An aspartate on a loop marks one side of this site, next to helices that carry further acidic residues and a hydrophobic patch of leucine and phenylalanine. The target is a Microbulbifer protein, or one domain of it, with three ankyrin repeats, and the binder is a helical minibinder of 75 residues. All structures and outcomes described here are computed predictions of the interface, not measurements.

Target sequence: MNRDRDLIEAFENLDLAAMRSAIEMGADINCPHPDGGSILSVAVDSAIDSCIQSGGGPGDEELEFVELLLNSGADIFLKFGDSSSAIECAKAYKSVKNIVVYLESFHS

Starting binder: SEIIRRLIKEIEKILRKAKRFNKMLLQELIREIKKAKSEEEKEEIVEKYIEIFEKAAERYAAQIEEEYEKAAKEQ

Backbone model:
Amino acid sequence: MNRDRDLIEAFENLDLAAMRSAIEMGADINCPHPDGGSILSVAVDSAIDSCIQSGGGPGDEELEFVELLLNSGADIFLKFGDSSSAIECAKAYKSVKNIVVYLESFHS
Amino acid sequence: SEIIRRLIKEIEKILRKAKRFNKMLLQELIREIKKAKSEEEKEEIVEKYIEIFEKAAERYAAQIEEEYEKAAKEQ
């Protein structure tokens, strides 16, 4: 059983229940994503992209995945190689400021 | 070549992001259709979301073209 792979697949399918199950079974919340960076950084980038595409701010649905990862101990500063961290991704898109505030509220 | 491998990897990232966006957008469309009270309202909702899907597809295609141009300049 590869719990980290299960978590990534659940995220890619937007399946919160499967994500929770993989986390409960011991998936590493801070494991690298195949796109580079942490799962959290990919989730933040996708939430920002959704806001740009729809012309609004992030909705409750987009933030649910970010919130689950943060509540499960995802590290907003974590980087793998040349990839951006979640907080760096959020700061690069100034027009989506709510995500930066949200991430920083989880940092002590 | 290494340049081509990197280009394919970047295209894969864009396609995965597009797939996540399309799944999210479809879920939103279905929820709005379930709330609609008339066929006219449903038609308006569908037209709204089709426009969003089309704009997103154009943006992802442009991102892929941009990566191709970067790779071509490296060669």

Binder helix 1 runs from the target's Asp35 past Leu14 to Glu61, while helix 2 meets the target's Asp49 and Gln53. Every swap is made in the binder and judged against the current lead, initially the starting design.

## Trial 1: positions 9 and 23

Swapping Lys9 to Phe and Lys23 to Ile, both in helix 1, makes predicted binding much stronger. Phe9 rests against target Asp35, where the lysine had no stable contact. Ile23 keeps its predecessor's contacts with target Asn13 and Leu14, and its branched hydrocarbon plausibly suits the leucine better. Binder Lys19 also gains a hydrogen bond to Asn13. This trial cannot separate the swaps, and both enter the current lead.

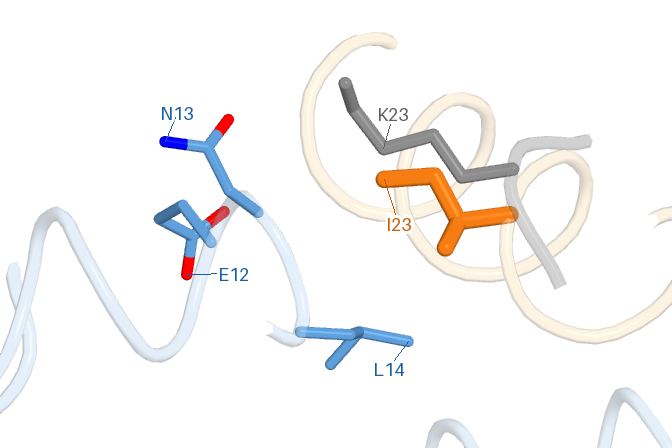
Lys23 to Ile beside target Glu12, Asn13 and Leu14, with the old side chain gray, the new one orange and target residues blue. Each close-up shows one of several predicted models, with close polar atoms joined by dashes; the text goes by what most predictions agree on, which may be fewer bonds.

## Trial 2: positions 9, 20, 23 and 24

With Phe9 to Tyr, Arg20 to His, Ile23 to His and Met24 to Phe in helix 1, predicted affinity decreases sharply. Tyr9 adds hydrogen bonds to the target's loop backbone, but His20 lacks the arginine's salt bridges to target Glu12 and Asp35. His23 loses target Asn13, and Phe24 trades target Ser46 and Ser50 for Glu61 and Phe65. The missing salt bridges are a likely cause, though none of the swaps is isolated.

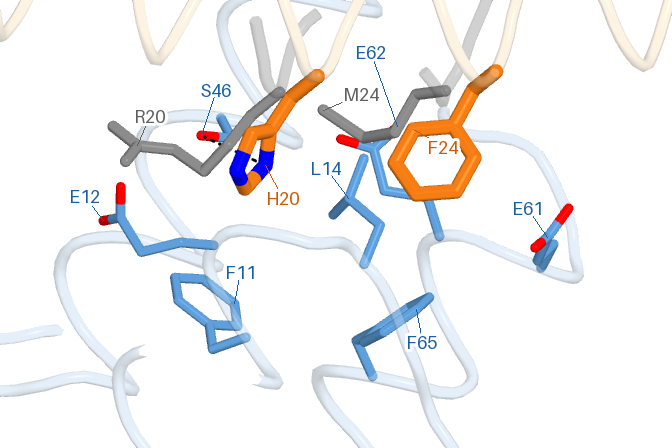
Arg20 to His and Met24 to Phe near target Phe11, Glu12, Leu14, Ser46 and Phe65.

## Trial 3: positions 9, 13, 19 and 20

Phe9 to Tyr, Lys13 to Arg, Lys19 to Glu and Arg20 to Pro leave the binder far less likely to bind, by the model. No reliable placement emerges, so the new contacts are unknown. Proline removes the arginine's salt bridges and may distort helix 1, while Glu19 brings negative charge toward an acidic surface.

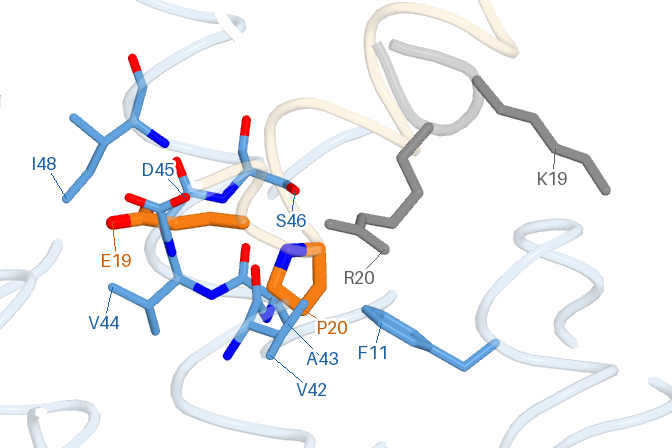
Arg20 to Pro and Lys19 to Glu, overlaid on the earlier pose, with target Phe11, Val42, Asp45 and Ser46.

## Trial 4: position 52

Ile52 to Val, in helix 2, leaves predicted affinity about the same. Either side chain only grazes target Gln53, which probably explains why a methyl group matters so little. Binder Tyr60 loses its hydrogen bond to Gln53 at no evident cost. The current lead keeps Ile52.

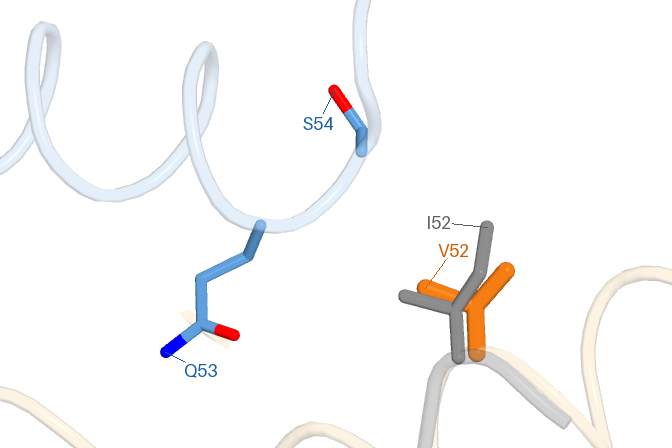
Ile52 to Val near target Gln53 and Ser54.

## Trial 5: position 59

Swapping Arg59 to Met in helix 2 weakens predicted binding. Methionine still lies against target Gln53 but cannot form the arginine's salt bridge with target Asp49. This polar patch appears to prefer a side chain with a charged, hydrogen-bonding tip, and Arg59 stays.

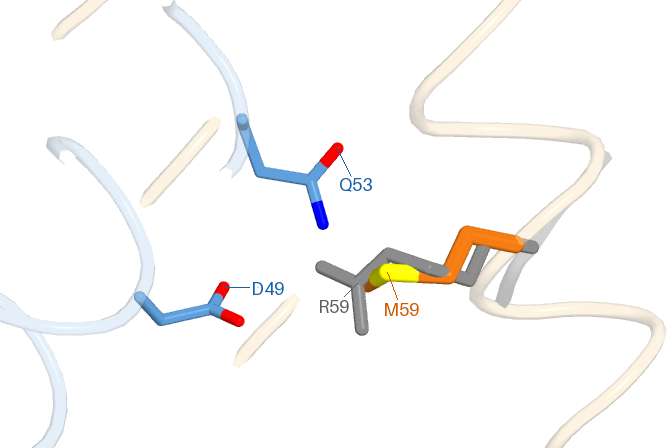
Arg59 to Met beside target Asp49 and Gln53.

## Trial 6: positions 13 and 20

The pair Lys13 to Asn and Arg20 to Lys is far inferior by the score, and the model cannot settle on a pose. In the current lead, Lys13 touches target Asp35, while Arg20 bridges Glu12 and Asp35 and hydrogen-bonds to Ser46. Lysine keeps the charge but lacks the broad guanidinium group that can serve several partners at once. Losing the charge at position 13 may also contribute.

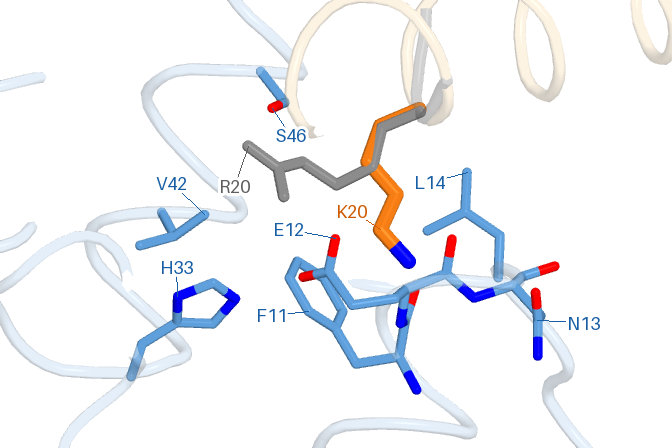
Arg20 to Lys, overlaid on the earlier pose, among target Phe11, Glu12, Leu14 and Ser46.

## Trial 7: position 17

When Lys17 is swapped to Tyr in helix 1, predicted affinity decreases steeply and the binder's placement becomes uncertain. The lysine forms a salt bridge with target Asp45 and lies against Asp49. A bulky, rigid ring may fit poorly here, although there are no dependable new contacts to confirm this.

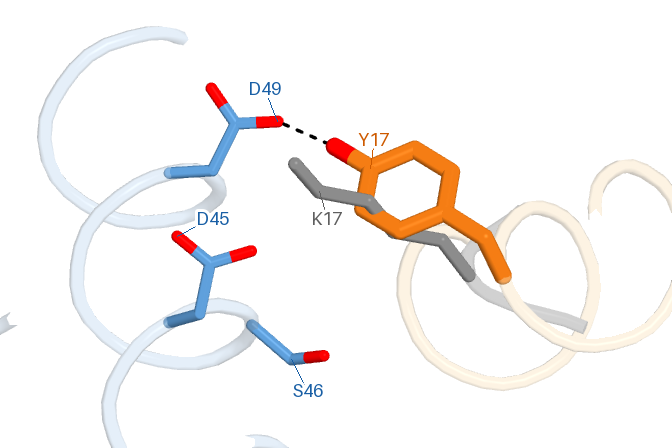
Lys17 to Tyr near target Asp45, Ser46 and Asp49.

## Trial 8: positions 13 and 59

Combining Lys13 to Met with Arg59 to Met gives much weaker predicted binding. Met13 still touches target Asp35, and Met59 again lacks the salt bridge to target Asp49. Binder Lys17, Met24 and Glu28 also lose some packing. The setback exceeds that of Met59 alone, suggesting that a positive charge at position 13 helps beside the acidic loop.

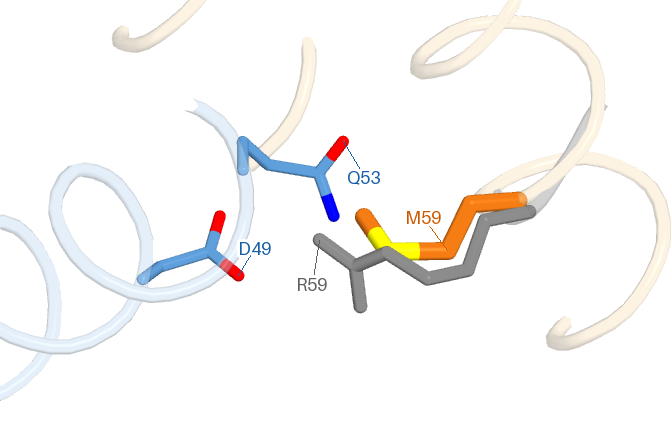
Arg59 to Met with target Asp49 and Gln53.

## Trial 9: positions 13, 20, 23 and 28

A variant carrying Lys13 to Glu, Arg20 to Lys, Ile23 to Val and Glu28 to Met is much less likely to bind, by the model. It has no trustworthy pose. Met28 removes a negative charge near target Glu61 and Glu62, but Glu13 introduces one near Asp35, and the arginine's network is disturbed again. The share of each swap is unknown.

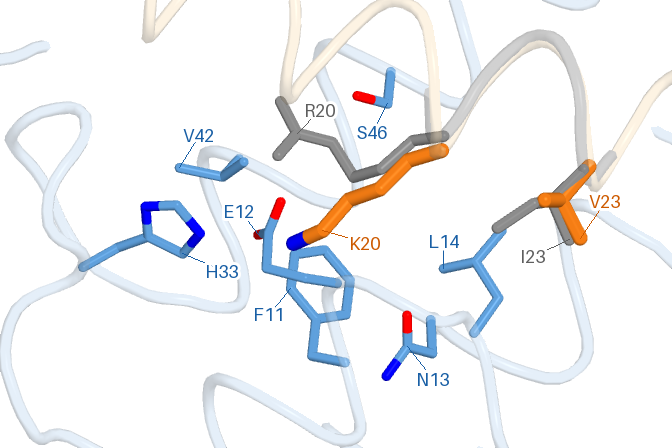
Arg20 to Lys and Ile23 to Val, overlaid on the earlier pose, near target Phe11, Glu12, Asn13 and Leu14.

## Trial 10: positions 31 and 56

Arg31 to Met in helix 1, together with Ala56 to Thr in helix 2, decreases predicted affinity. Arg31 forms salt bridges with target Glu61 and Glu64, whereas methionine makes no lasting contact. Thr56 gains a hydrogen bond to target Gln53, but binder Met24 loses its packing on Leu14. The new bond apparently does not offset these losses.

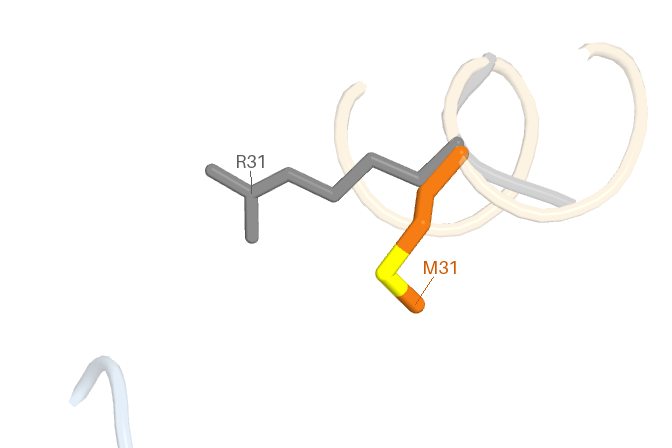
Arg31 to Met, with the old binder overlaid on the new pose and no target residue close enough to draw.

## Trial 11: position 9

With Phe9 to Ala, predicted binding is essentially unchanged. The contact with target Asp35 disappears, as does the salt bridge from binder Arg59 to Asp49, so neither seems essential. This points to Ile23 as the likelier source of the gain in trial 1, although removing Lys9 may have helped. The current lead retains Phe9.

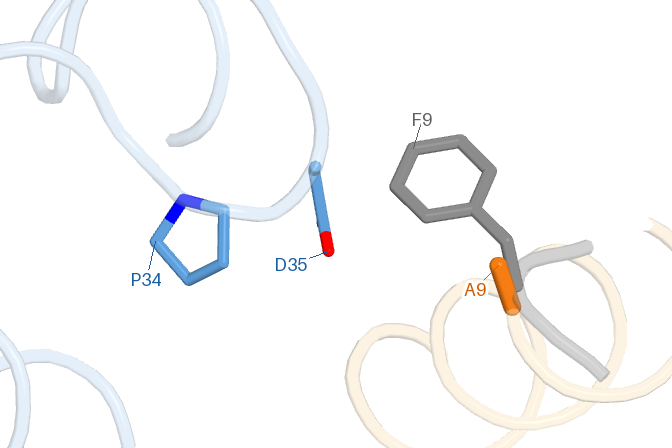
Phe9 to Ala beside target Pro34 and Asp35.

## Trial 12: positions 16 and 21

Swapping Arg16 to Lys and Phe21 to Ser in helix 1 yields a design far inferior by the score. Lys16 preserves the salt bridge to target Asp35, but the small serine hardly reaches Ser50 and Gln53, which the phenyl ring covered. Binder Arg20 also loses its bridge to Asp35. Lost packing is a plausible cause, though Lys16 may share responsibility.

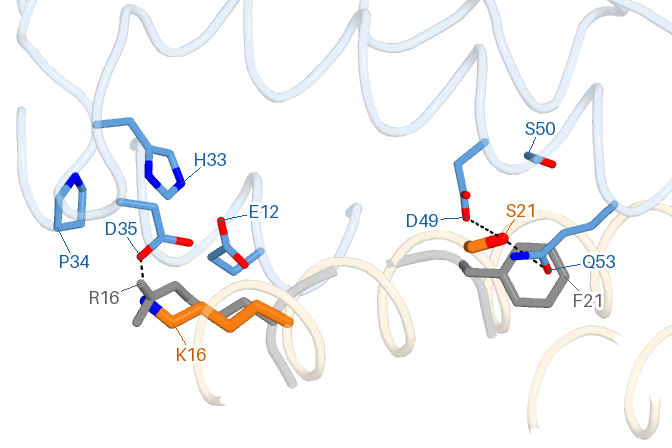
Arg16 to Lys and Phe21 to Ser with target Asp35, Asp49, Ser50 and Gln53.

## Trial 13: position 60

Tyr60 to Glu, in helix 2, makes predicted binding far weaker, and no credible pose remains. The tyrosine hydrogen-bonds to target Asp49 and Gln53. Glutamate is shorter, has no hydroxyl to donate a hydrogen bond and would probably repel Asp49.

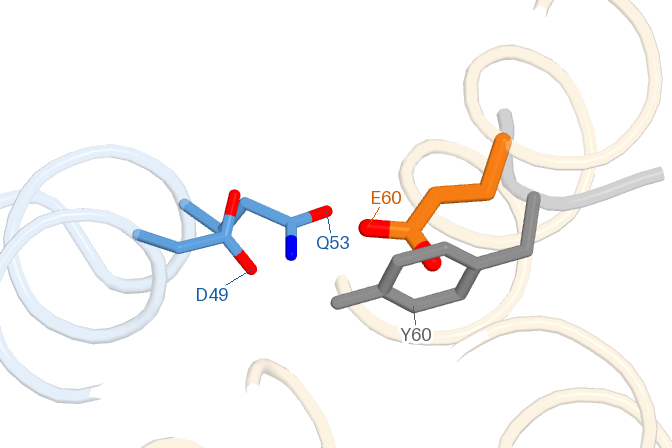
Tyr60 to Glu, overlaid on the earlier pose, near target Asp49 and Gln53.

## Trial 14: position 27

After Gln27 is swapped to Arg in helix 1, predicted affinity increases. The glutamine only brushes target Leu14, Glu61 and Glu64. Arginine packs against Leu14, hydrogen-bonds to the backbone of Asn13 and Leu14, and forms a salt bridge with Glu61. Its length and charge appear well suited to this junction of hydrophobic and acidic surfaces, and Arg27 joins the current lead.

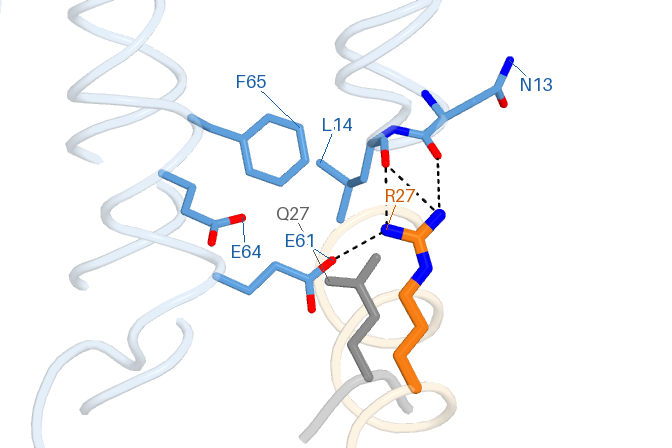
Gln27 to Arg among target Asn13, Leu14, Glu61 and Glu64.

## Trial 15: positions 16, 17, 31 and 52

The set Arg16 to Leu, Lys17 to Leu, Arg31 to Lys and Ile52 to Thr is far less likely to bind, by the model. Its position on the target is unresolved. The leucines cannot replace the salt bridges to target Asp35 and Asp45, and losing both together may be too costly, but no individual swap can be blamed.

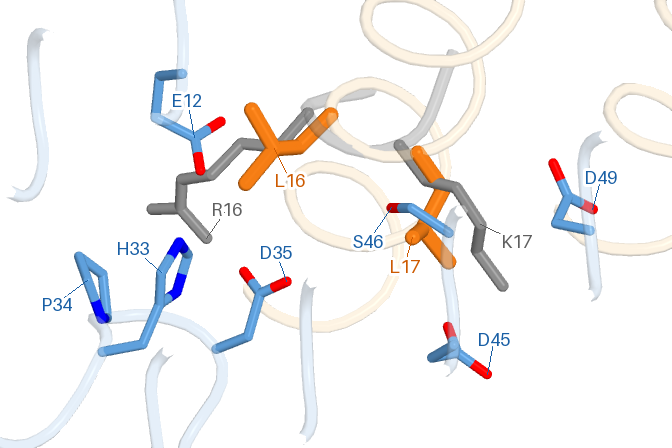
Arg16 to Leu and Lys17 to Leu, overlaid on the earlier pose, with target Asp35, Asp45 and Asp49.

## Trial 16: positions 20, 21, 27 and 31

Arg20 to Lys, Phe21 to Met, Arg27 to Ala and Arg31 to Lys together decrease predicted affinity greatly. Lys20 keeps the salt bridge to target Glu12 but loses the one to Asp35 and the hydrogen bond to Ser46. Met21 no longer covers target Gln53, and Ala27 gives up the arginine's polar contacts. Lys31 still pairs with target Glu61, so the other swaps are likelier causes.

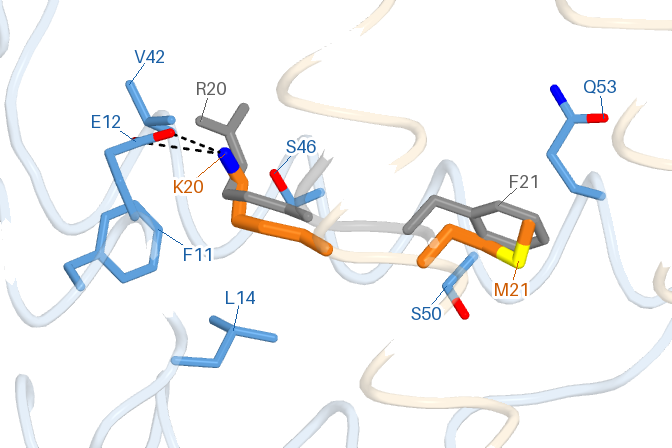
Arg20 to Lys and Phe21 to Met near target Phe11, Glu12, Ser46, Ser50 and Gln53.

## Trial 17: position 49

Swapping binder Tyr49 to His in helix 2 gives a design about equal by the score. Neither residue makes a persistent contact with the target, which fits the lack of effect. The swap is not kept.

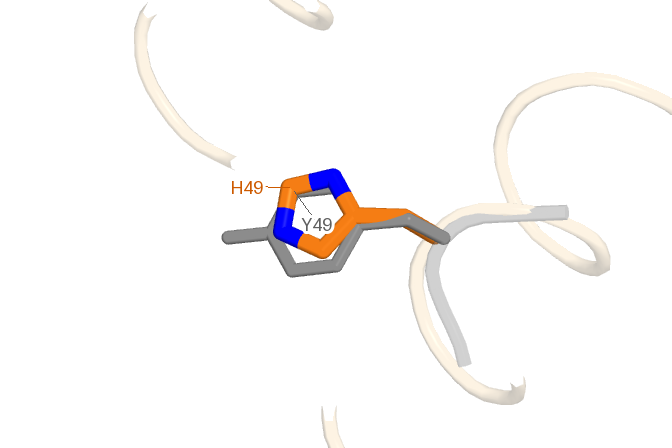
Binder Tyr49 to His, with no target residue close enough to draw.

## Trial 18: positions 17, 19, 28 and 39

With Lys17 to Leu, Lys19 to Arg and Glu28 to Lys in helix 1, plus Glu39 to Lys in helix 2, predicted binding is stronger. Leu17 gives up the salt bridge to target Asp45 but packs against Ser46 and Asp49, so the tyrosine in trial 7 more likely suffered from shape than from lost charge. Arg19 keeps the hydrogen bond to target Asn13 and adds one to the Glu12 backbone.

Lys28, replacing a glutamate with no stable contact, pairs with target Glu62 and hydrogen-bonds to Ser54, while binder Arg27 loses its bridge to Glu61. Lys39 makes no steady contact. The added positive charge plausibly suits the acidic site, but credit belongs to the set, and all four swaps enter the current lead.

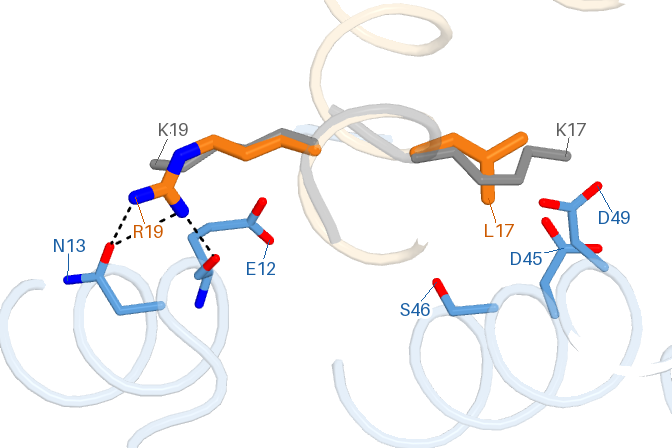
Lys17 to Leu and Lys19 to Arg with target Glu12, Asn13, Asp45, Ser46 and Asp49.

## Trial 19: position 20

Arg20 to Ser makes the binder much less likely to bind, by the model. Serine scarcely reaches target Ser46 and loses both the packing on Phe11, Glu12 and Leu14 and the salt bridges to Glu12 and Asp35. The binder shifts, and Ile23, Ile52 and Ala56 each lose contact with a target residue. This lone swap supports the inference that Arg20 anchors the interface.

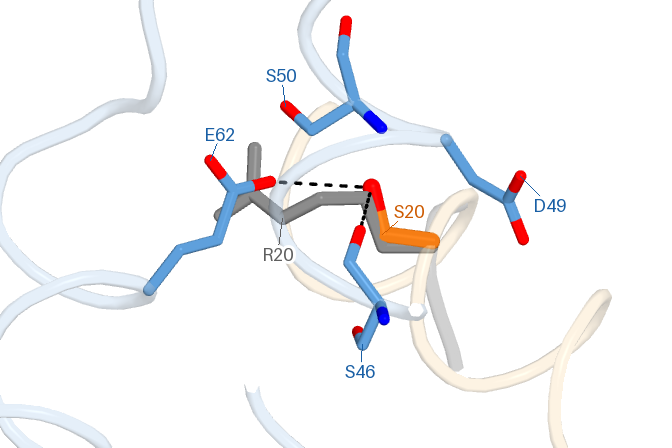
Arg20 to Ser, with the old binder overlaid on the new pose, near target Ser46, Asp49, Ser50 and Glu62.

## The resulting design

The best design overall comes from trial 18 and carries Phe9, Leu17, Arg19, Ile23, Arg27, Lys28 and Lys39. Its predicted binding is much stronger than that of the start, and its interface is modelled with confidence.

Final binder: SEIIRRLIFEIEKILRLARRFNIMLLRKLIREIKKAKSKEEKEEIVEKYIEIFEKAAERYAAQIEEEYEKAAKEQ

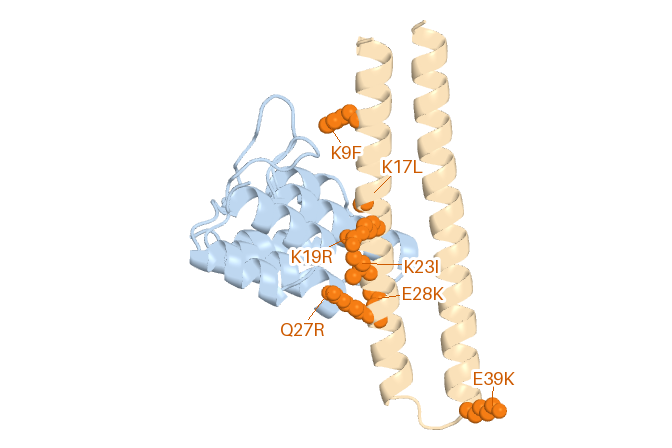
The whole final complex, with the target pale blue, the binder pale orange and side chains that differ from the start as orange spheres.

## What the predictions favor

The predictions favor a positively charged helix 1 built around Arg20, which links target Glu12, Asp35 and Ser46 while packing against Phe11 and Leu14. Every variant that replaces it fares far worse. Binder Lys13 and Arg16 face the Asp35 loop, Arg19 hydrogen-bonds to target Glu12 and Asn13, and Lys28 and Arg31 pair with target Glu62 and Glu61. Arg27, a gain on its own, reaches the Leu14 backbone.

Among these charges, the model prefers hydrophobic packing: Ile23 and Met24 against target Leu14, Phe21 over Ser50 and Gln53, and lysine or leucine at position 17. On helix 2, it favors Arg59 and Tyr60 as hydrogen-bond donors toward target Asp49 and Gln53. Binder positions 9, 49 and 52 tolerate the single swaps tried there.

The predictions argue against replacing Arg20, even with lysine, and against tyrosine at position 17, methionine at 59 and glutamate at 60. Less directly, they discourage shrinking Phe21 or removing the positive charge at positions 13 and 31.